# Minibinder swaps against a Chitinophagaceae DNA-formamidopyrimidine glycosylase family protein

Target glycosylase sequence: MPEGPSIIILKELLLPFKNRKVMAASGYAKIDIKNLLNKKITDIKSWGKHTLICFNGFTIRIHLMMFGSYRINEEKEKANPTLRLEFSKGERINFYTCAVKILEEPLDDI

Starting minibinder sequence: NEYEEDLEYLIEENLEVAYQYLLNIEEYGTYDKFSEEFFLSQLQKLKKKKNSEIVRKVKKKIKKVLSKLRRKRRRKNQ

Folding the sequences together gives this model.
């Protein structure tokens, strides 16, 4: 999964989820997945090779790495997601084989 | 290289994702992106971790991938 253009495409594909609430979350990511429930996405950003899914008070940082992939409103066959976010109207974002972190430090701190 | 950086990070931070990464190495046959020394070093790091099911699965997969890398290099010398 190559670097720059793929990261820009992912940001663009995620922008429609800005201001949407997470209705359910699951996956293998080593984060507090339960804390994502009912949280609203406030922004989508890209920074270097990372995609940032911003919430009030924390941010999910996604790094696709060499084998990472994603599916929007679609499931990858026979694969369990690293992180799945579910929204109203049956919409979902699925990340596979990604590094996922929560950044709890304020992003507005320089 | 980025392949080694990725796997090293995952082995330290999330063994379940590390295992999935190793499955992708097998699926796409990208063994030659890694040195034998890299895999041996990661096995040493895993030896120091508590022996859990996921630790055992990752160790076993690394050994399998290393074995395939060694076979590929011997054939290349033919």
């Amino acid at each position: 999964m190559p670097e720059g253009p793929s990261i820009i495409i992912l940001k663009e594909l995620l922008l429609p989820f800005k201001n949407r609430k997470v209705m359910a979350a699951s996956g293998y990511a080593k984060i507090d997945i339960k804390n994502l429930l009912n949280k609203k996405i406030t922004d989508i950003k890209s920074w270097g090779k990372h995609t940032l899914i911003c919430f009030n008070g924390f941010t999910i940082r996604i790094h696709l790495m060499m084998f990472g992939s994603y599916r929007i409103n679609e499931e990858k066959e026979k694969a369990n997601p690293t992180l799945r976010l579910e929204f109203s109207k049956g919409e979902r974002i699925n990340f596979y084989t990604c590094a996922v972190k929560i950044l709890e430090e304020p992003l507005d701190d320089i | 290289n980025e392949y080694e950086e990725d796997l090293e990070y995952l082995i330290e931070e999330n063994l379940e994702v590390a295992y999935q990464y190793l499955l992708n190495i097998e699926e796409y046959g990208t063994y030659d992106k890694f040195s034998e020394e890299f895999f041996l070093s990661q096995l040493q790091k895993l030896k120091k971790k508590k022996n859990s099911e996921i630790v055992r699965k990752v160790k076993k997969k690394i050994k399998k991938v290393l074995s395939k890398l060694r076979r590929k290099r011997r054939r290349k010398n033919q």

The site lay mostly on target loops. The binder's first helix met target M65, M66, F67 and A99, while its second gathered around target F67 and reached toward target T97 and Y28. All structures and binding effects here were computed, and none was measured.

Each mutant was compared with its parent, the best design at that point. Swaps are always in the binder, and target residues are labelled as such.

Mutant 1. The D6→L + Y9→L + I25→L variant was predicted to bind far worse than the starting design. D6 had hydrogen-bonded to the backbone of target M66, Y9 had touched target A99, and I25 target F67. The mutant could not be placed reliably. Leucine's side chain cannot form that hydrogen bond, one possible cause.

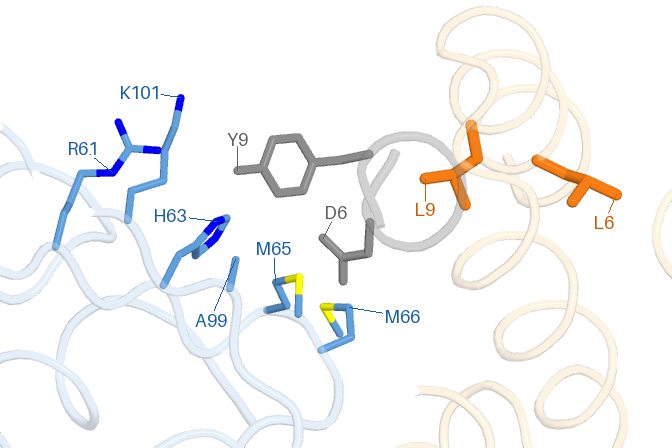
D6→L and Y9→L overlaid on the parent's pose near target M65, M66 and A99, with old side chains gray, new ones orange and target residues blue. Here and below, any dashes link polar atoms that lie close in one sampled model; the description keeps to bonds found in a majority of the models.

Mutant 2. Compared with the parent, Y3→R + E16→Y + Y21→D produced far looser predicted binding. Y3 had covered target M66 and F67, Y21 target M65, F67 and T97, and E16 target Y28. No dependable arrangement emerged, plausibly because charges had replaced aromatic rings against a greasy surface.

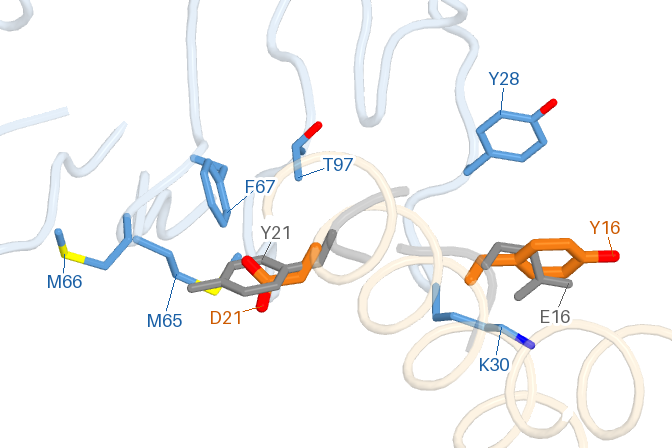
Y21→D and E16→Y overlaid on the parent's pose near target Y28, M65 and F67.

Mutant 3. Checked in silico, D6→E + L23→E + I25→V + Y28→K looked like an upgrade, and it became the parent. The longer E6 kept both the contact with target M65 and the bond to the target M66 backbone. V25 and K28 still met target F67, so binder position 28 did not require a ring. Position 23 stayed off the interface. The unchanged Q20 gained a hydrogen bond to the target N80 backbone, which may have helped, though no single swap could be credited.

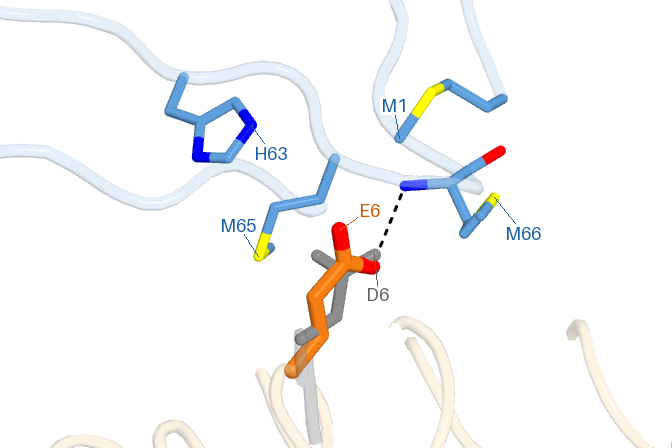
D6→E beside target H63, M65 and M66.

Mutant 4. The thing to know about E4→K + Q44→K + K64→E is that it strengthened the modelled interaction, and these swaps were also carried forward. The positions, in helices 1, 3 and 4, had no lasting contact with the target before or after, so contacts did not explain the gain.

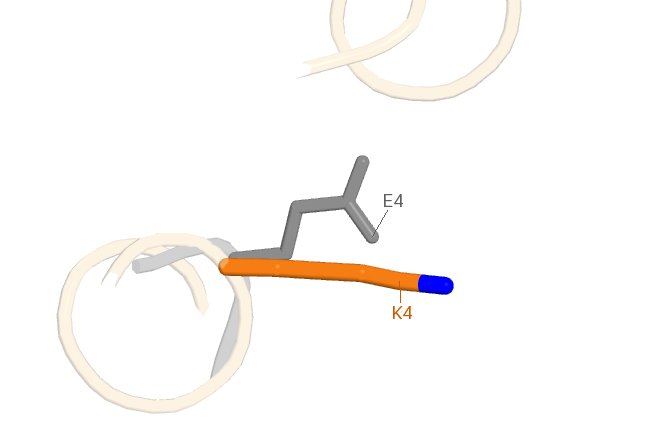
E4→K, with no target residue near enough to draw.

Mutant 5. The Y9→K + E16→K + Q20→V + N24→Q variant was expected to bind far worse. In the new parent, Y9 lay against target K101, E16 formed a salt bridge with target K30, and N24 touched target F67. The mutant's placement was uncertain, but K16 could have repelled target K30, and valine lacked the amide with which Q20 could bond to target N80.

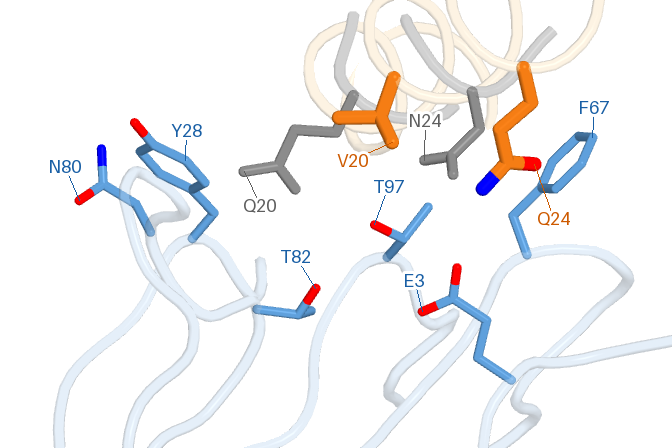
Q20→V and N24→Q overlaid on the parent's pose near target Y28, F67 and N80.

Mutant 6. Relative to the parent, E16→M + V17→G + Y21→H gave much looser computed binding, with no clear docking position. V17 had rested on target T82 and T97. Glycine removed that side chain and may have destabilized helix 2, while methionine gave up the charge facing target K30 and histidine offered a smaller, more polar ring.

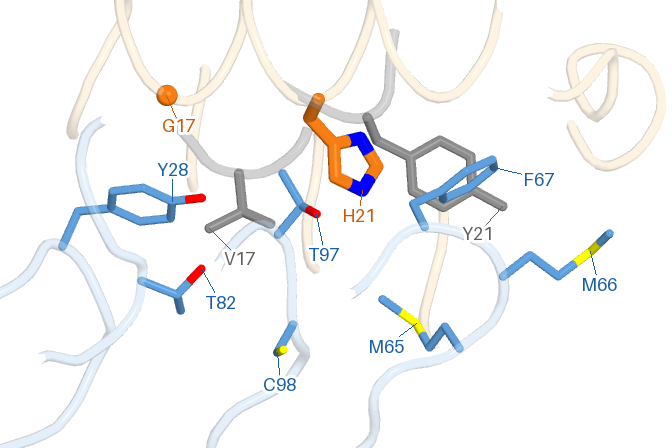
Y21→H and V17→G beside target M65, F67, T82 and T97.

Mutant 7. In silico, E2→W + L10→W + Q20→T looked like a large downgrade. E2 had paired with target K49, and L10 had sat against target M65. No trustworthy complex resulted. Tryptophan could not keep that salt bridge and may have crowded target M65, while threonine was perhaps too short to reach target N80.

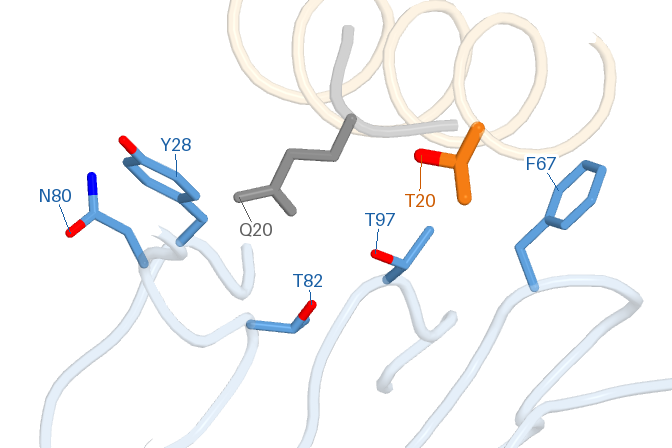
Q20→T overlaid on the parent's pose near target Y28, N80 and T82.

Mutant 8. The main point about E13→Q + V17→I + Q20→F + K28→E is that it greatly weakened the predicted interaction, leaving the fit unresolved. E13 had only grazed target K30, and K28 had leaned on target F67. Extra bulk at binder positions 17 and 20, or losing the Q20 hydrogen bond, could have been responsible.

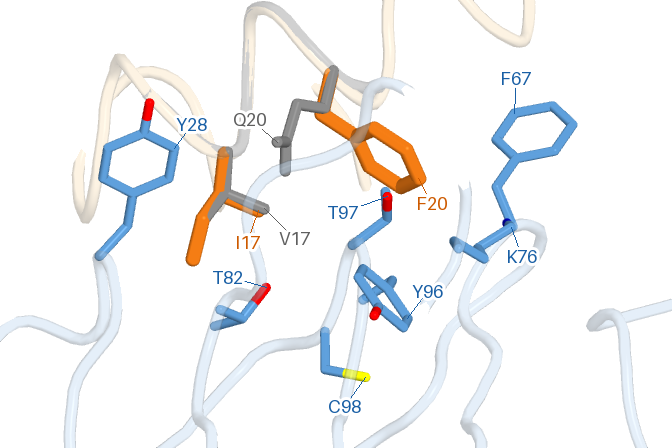
V17→I and Q20→F overlaid on the parent's pose near target Y28, T82 and T97.

Mutant 9. The E16→D + Y21→F + V25→A variant bound far worse in the prediction and had no settled position. Each swap was conservative, but each trimmed an interface residue: the acid reaching target K30, the tyrosine against target M65, F67 and T97, and the valine on target F67. Together they suggested that similar chemistry could not substitute for reach and fit.

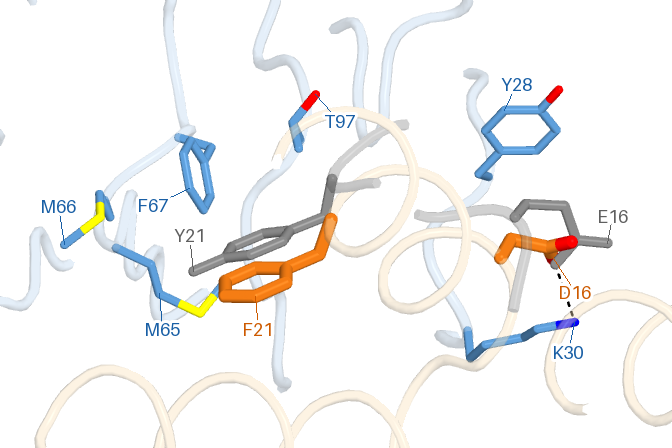
Y21→F and E16→D beside target K30, M65, F67 and T97.

Mutant 10. Set against the parent, Y3→V + L10→Y + V25→W + K28→D produced far looser modelled binding. All four original residues had touched the target's M65–F67 stretch. The new geometry was unclear, but removing one ring and adding two elsewhere may have spoiled the shape match.

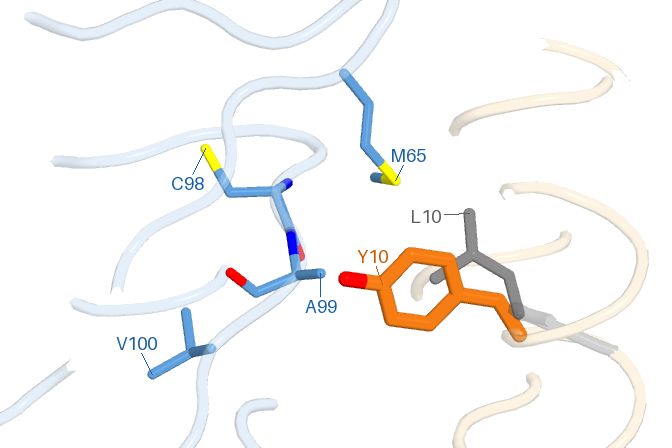
L10→Y overlaid on the parent's pose near target M65, C98 and A99.

Mutant 11. Checked computationally, E6→W + Q20→L + K28→L appeared to be a major downgrade, without a credible bound arrangement. E6 and Q20 had bonded to the target backbone at M66 and N80. Added hydrophobic surface apparently could not make up for those polar side chains, although the swap beside target F67 may also have mattered.

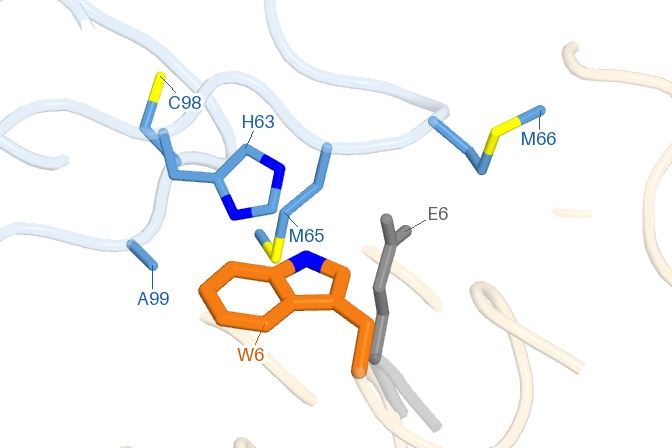
E6→W overlaid on the parent's pose near target H63, M65 and M66.

Mutant 12. The thing to know about E2→F + E6→L + E16→D + Q20→R is that it sharply weakened the computed interaction. The swaps altered the residues bridging to target K49 and K30 and those bonding to target M66 and N80. No firm placement remained, and any of these changes could have contributed.

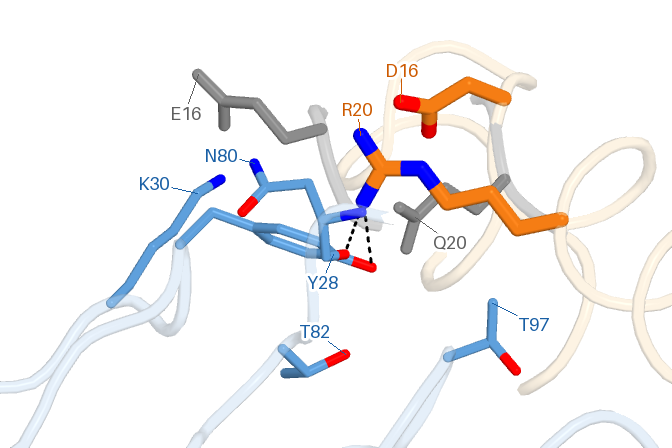
Q20→R and E16→D beside target Y28, K30 and N80.

Mutant 13. The E6→G + Y9→H + L10→H + V25→N variant was predicted to bind much worse, and its contacts could not be assigned. L10 and V25 had given target M65 and F67 nonpolar partners. Polar replacements probably suited them poorly, while glycine removed the E6 carboxylate and may have loosened helix 1.

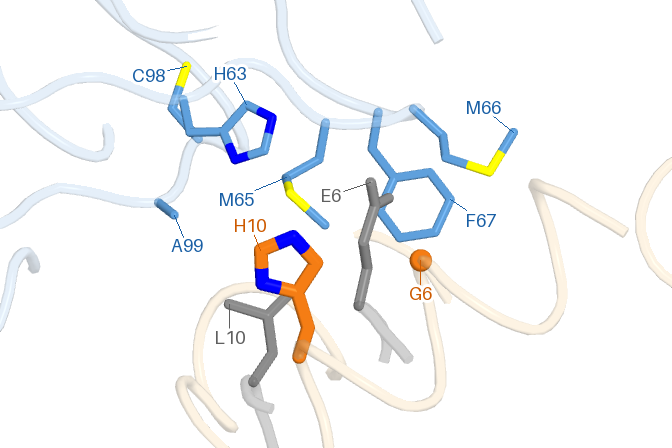
L10→H and E6→G beside target M65, M66 and A99.

Mutant 14. Compared with the parent, E6→D + N14→D + K33→Q produced roughly equivalent predicted binding, and the parent was retained. D6 kept the bond to the target M66 backbone but no longer packed against that residue. N14, in the loop after helix 1, had bonded to the backbone of target Y28, whereas D14 bonded to that of target K30. Position 33 stayed clear of the target.

Elsewhere, V17 traded target T82 for target Y28, Y9 left target K101, and E16 lost its salt bridge. Those contacts therefore seemed dispensable, at least in this combination.

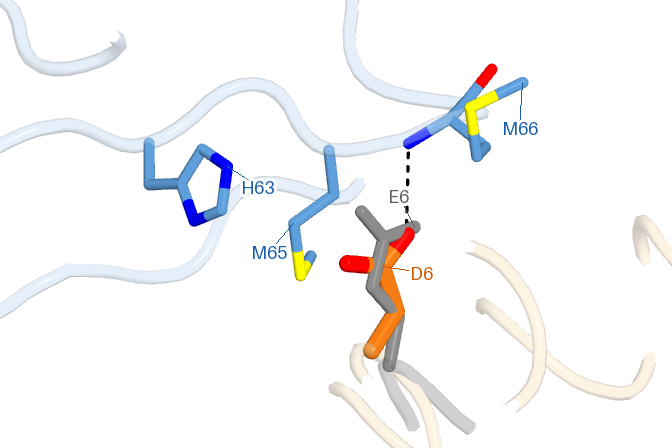
E6→D beside target H63, M65 and M66.

Mutant 15. In silico, Y3→N + V17→A + Q20→N + Y21→L looked like a severe downgrade, with no reliable fit. Both tyrosines that had met target F67 were gone, and the side chains facing target T82 and N80 were shorter. The smaller residues probably left the interface underfilled.

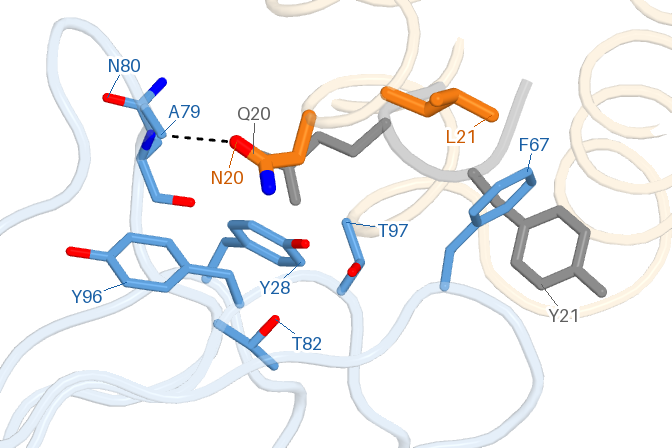
Q20→N and Y21→L beside target F67, N80 and T97.

Mutant 16. What stood out about Y3→L + E6→L + E16→Y was that it greatly weakened the modelled interaction. Y3 and E6 had both engaged target M66, and E16 had met target Y28 and K30. The mutant's position was uncertain, but leucines, though chemically suited to methionine, could supply neither the ring nor the hydrogen bond.

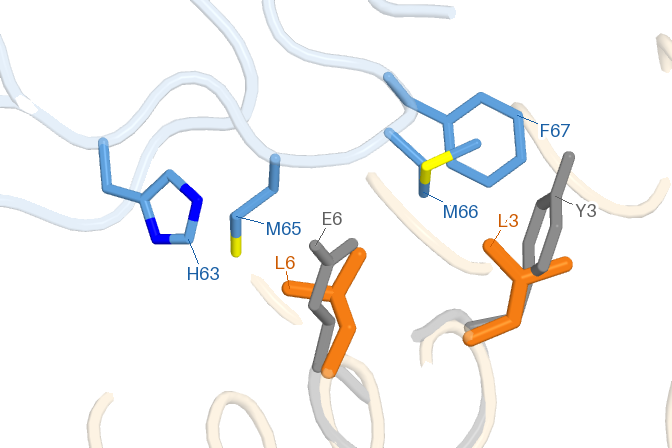
E6→L and Y3→L overlaid on the parent's pose near target M65, M66 and F67.

Mutant 17. The E6→L + E13→Q + E16→D variant was expected to bind far worse and could not be docked convincingly. E13 had made only marginal contact, and mutant 14 had tolerated losing the E16 salt bridge. That pointed toward the E6 bond to target M66 as the costly loss, though E6→L was never tested alone.

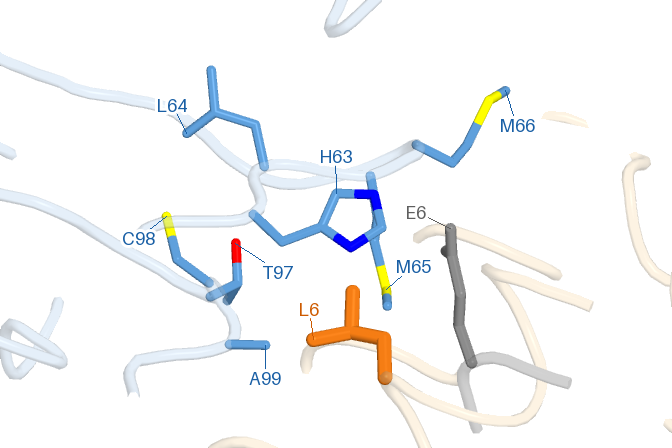
E6→L beside target H63, M65 and M66.

Mutant 18. Relative to the parent, Y9→V + V17→G + N24→M + K28→R gave far looser computed binding and no well-defined complex. N24 and K28 had both contacted target F67, and Y9 target K101. As in mutant 6, glycine removed the side chain lying on target T82 and T97, a plausible but unisolated cause.

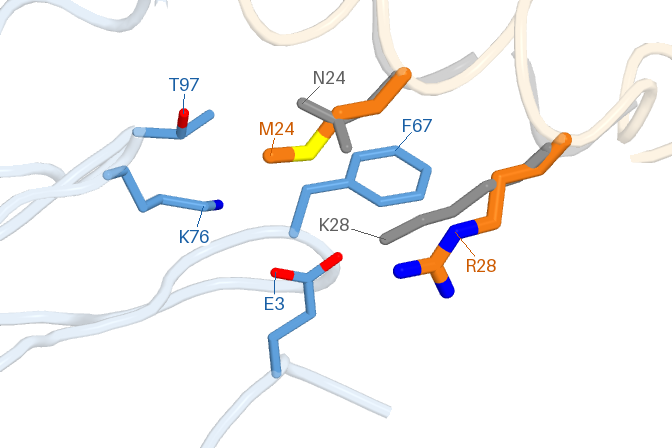
K28→R and N24→M overlaid on the parent's pose near target E3, F67 and K76.

The best design was mutant 4, carrying E4→K + D6→E + L23→E + I25→V + Y28→K + Q44→K + K64→E. It was predicted to bind far better than the start, with a confidently modelled interface.

Final sequence: NEYKEELEYLIEENLEVAYQYLENVEEKGTYDKFSEEFFLSQLKKLKKKKNSEIVRKVKKKIKEVLSKLRRKRRRKNQ

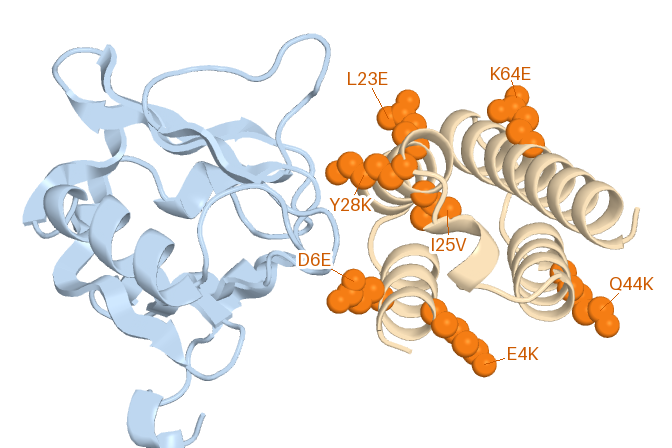
The final complex, with the target pale blue, the binder pale orange and side chains that differ from the start as orange spheres.

The predictions favored a close fit around target M65, M66 and F67. In the binder, that meant tyrosines at 3 and 21, leucine at 10 and a medium aliphatic residue at 25, with N24, K28 and T30 also bordering target F67. Binder V17 extended the packing to target T82 and T97.

They also favored hydrogen bonds to the target's loop backbones: glutamate or aspartate at binder position 6, asparagine or aspartate at 14, and glutamine at 20. Binder glutamates at 2 and 16 complemented target K49 and K30, although the latter bridge appeared optional.

Combinations to avoid were those that removed the acid at 6, replaced Y3, Y21 or Q20, or resized L10, E16 or V17. Because every mutant bundled several swaps, these preferences remained inferences about each position.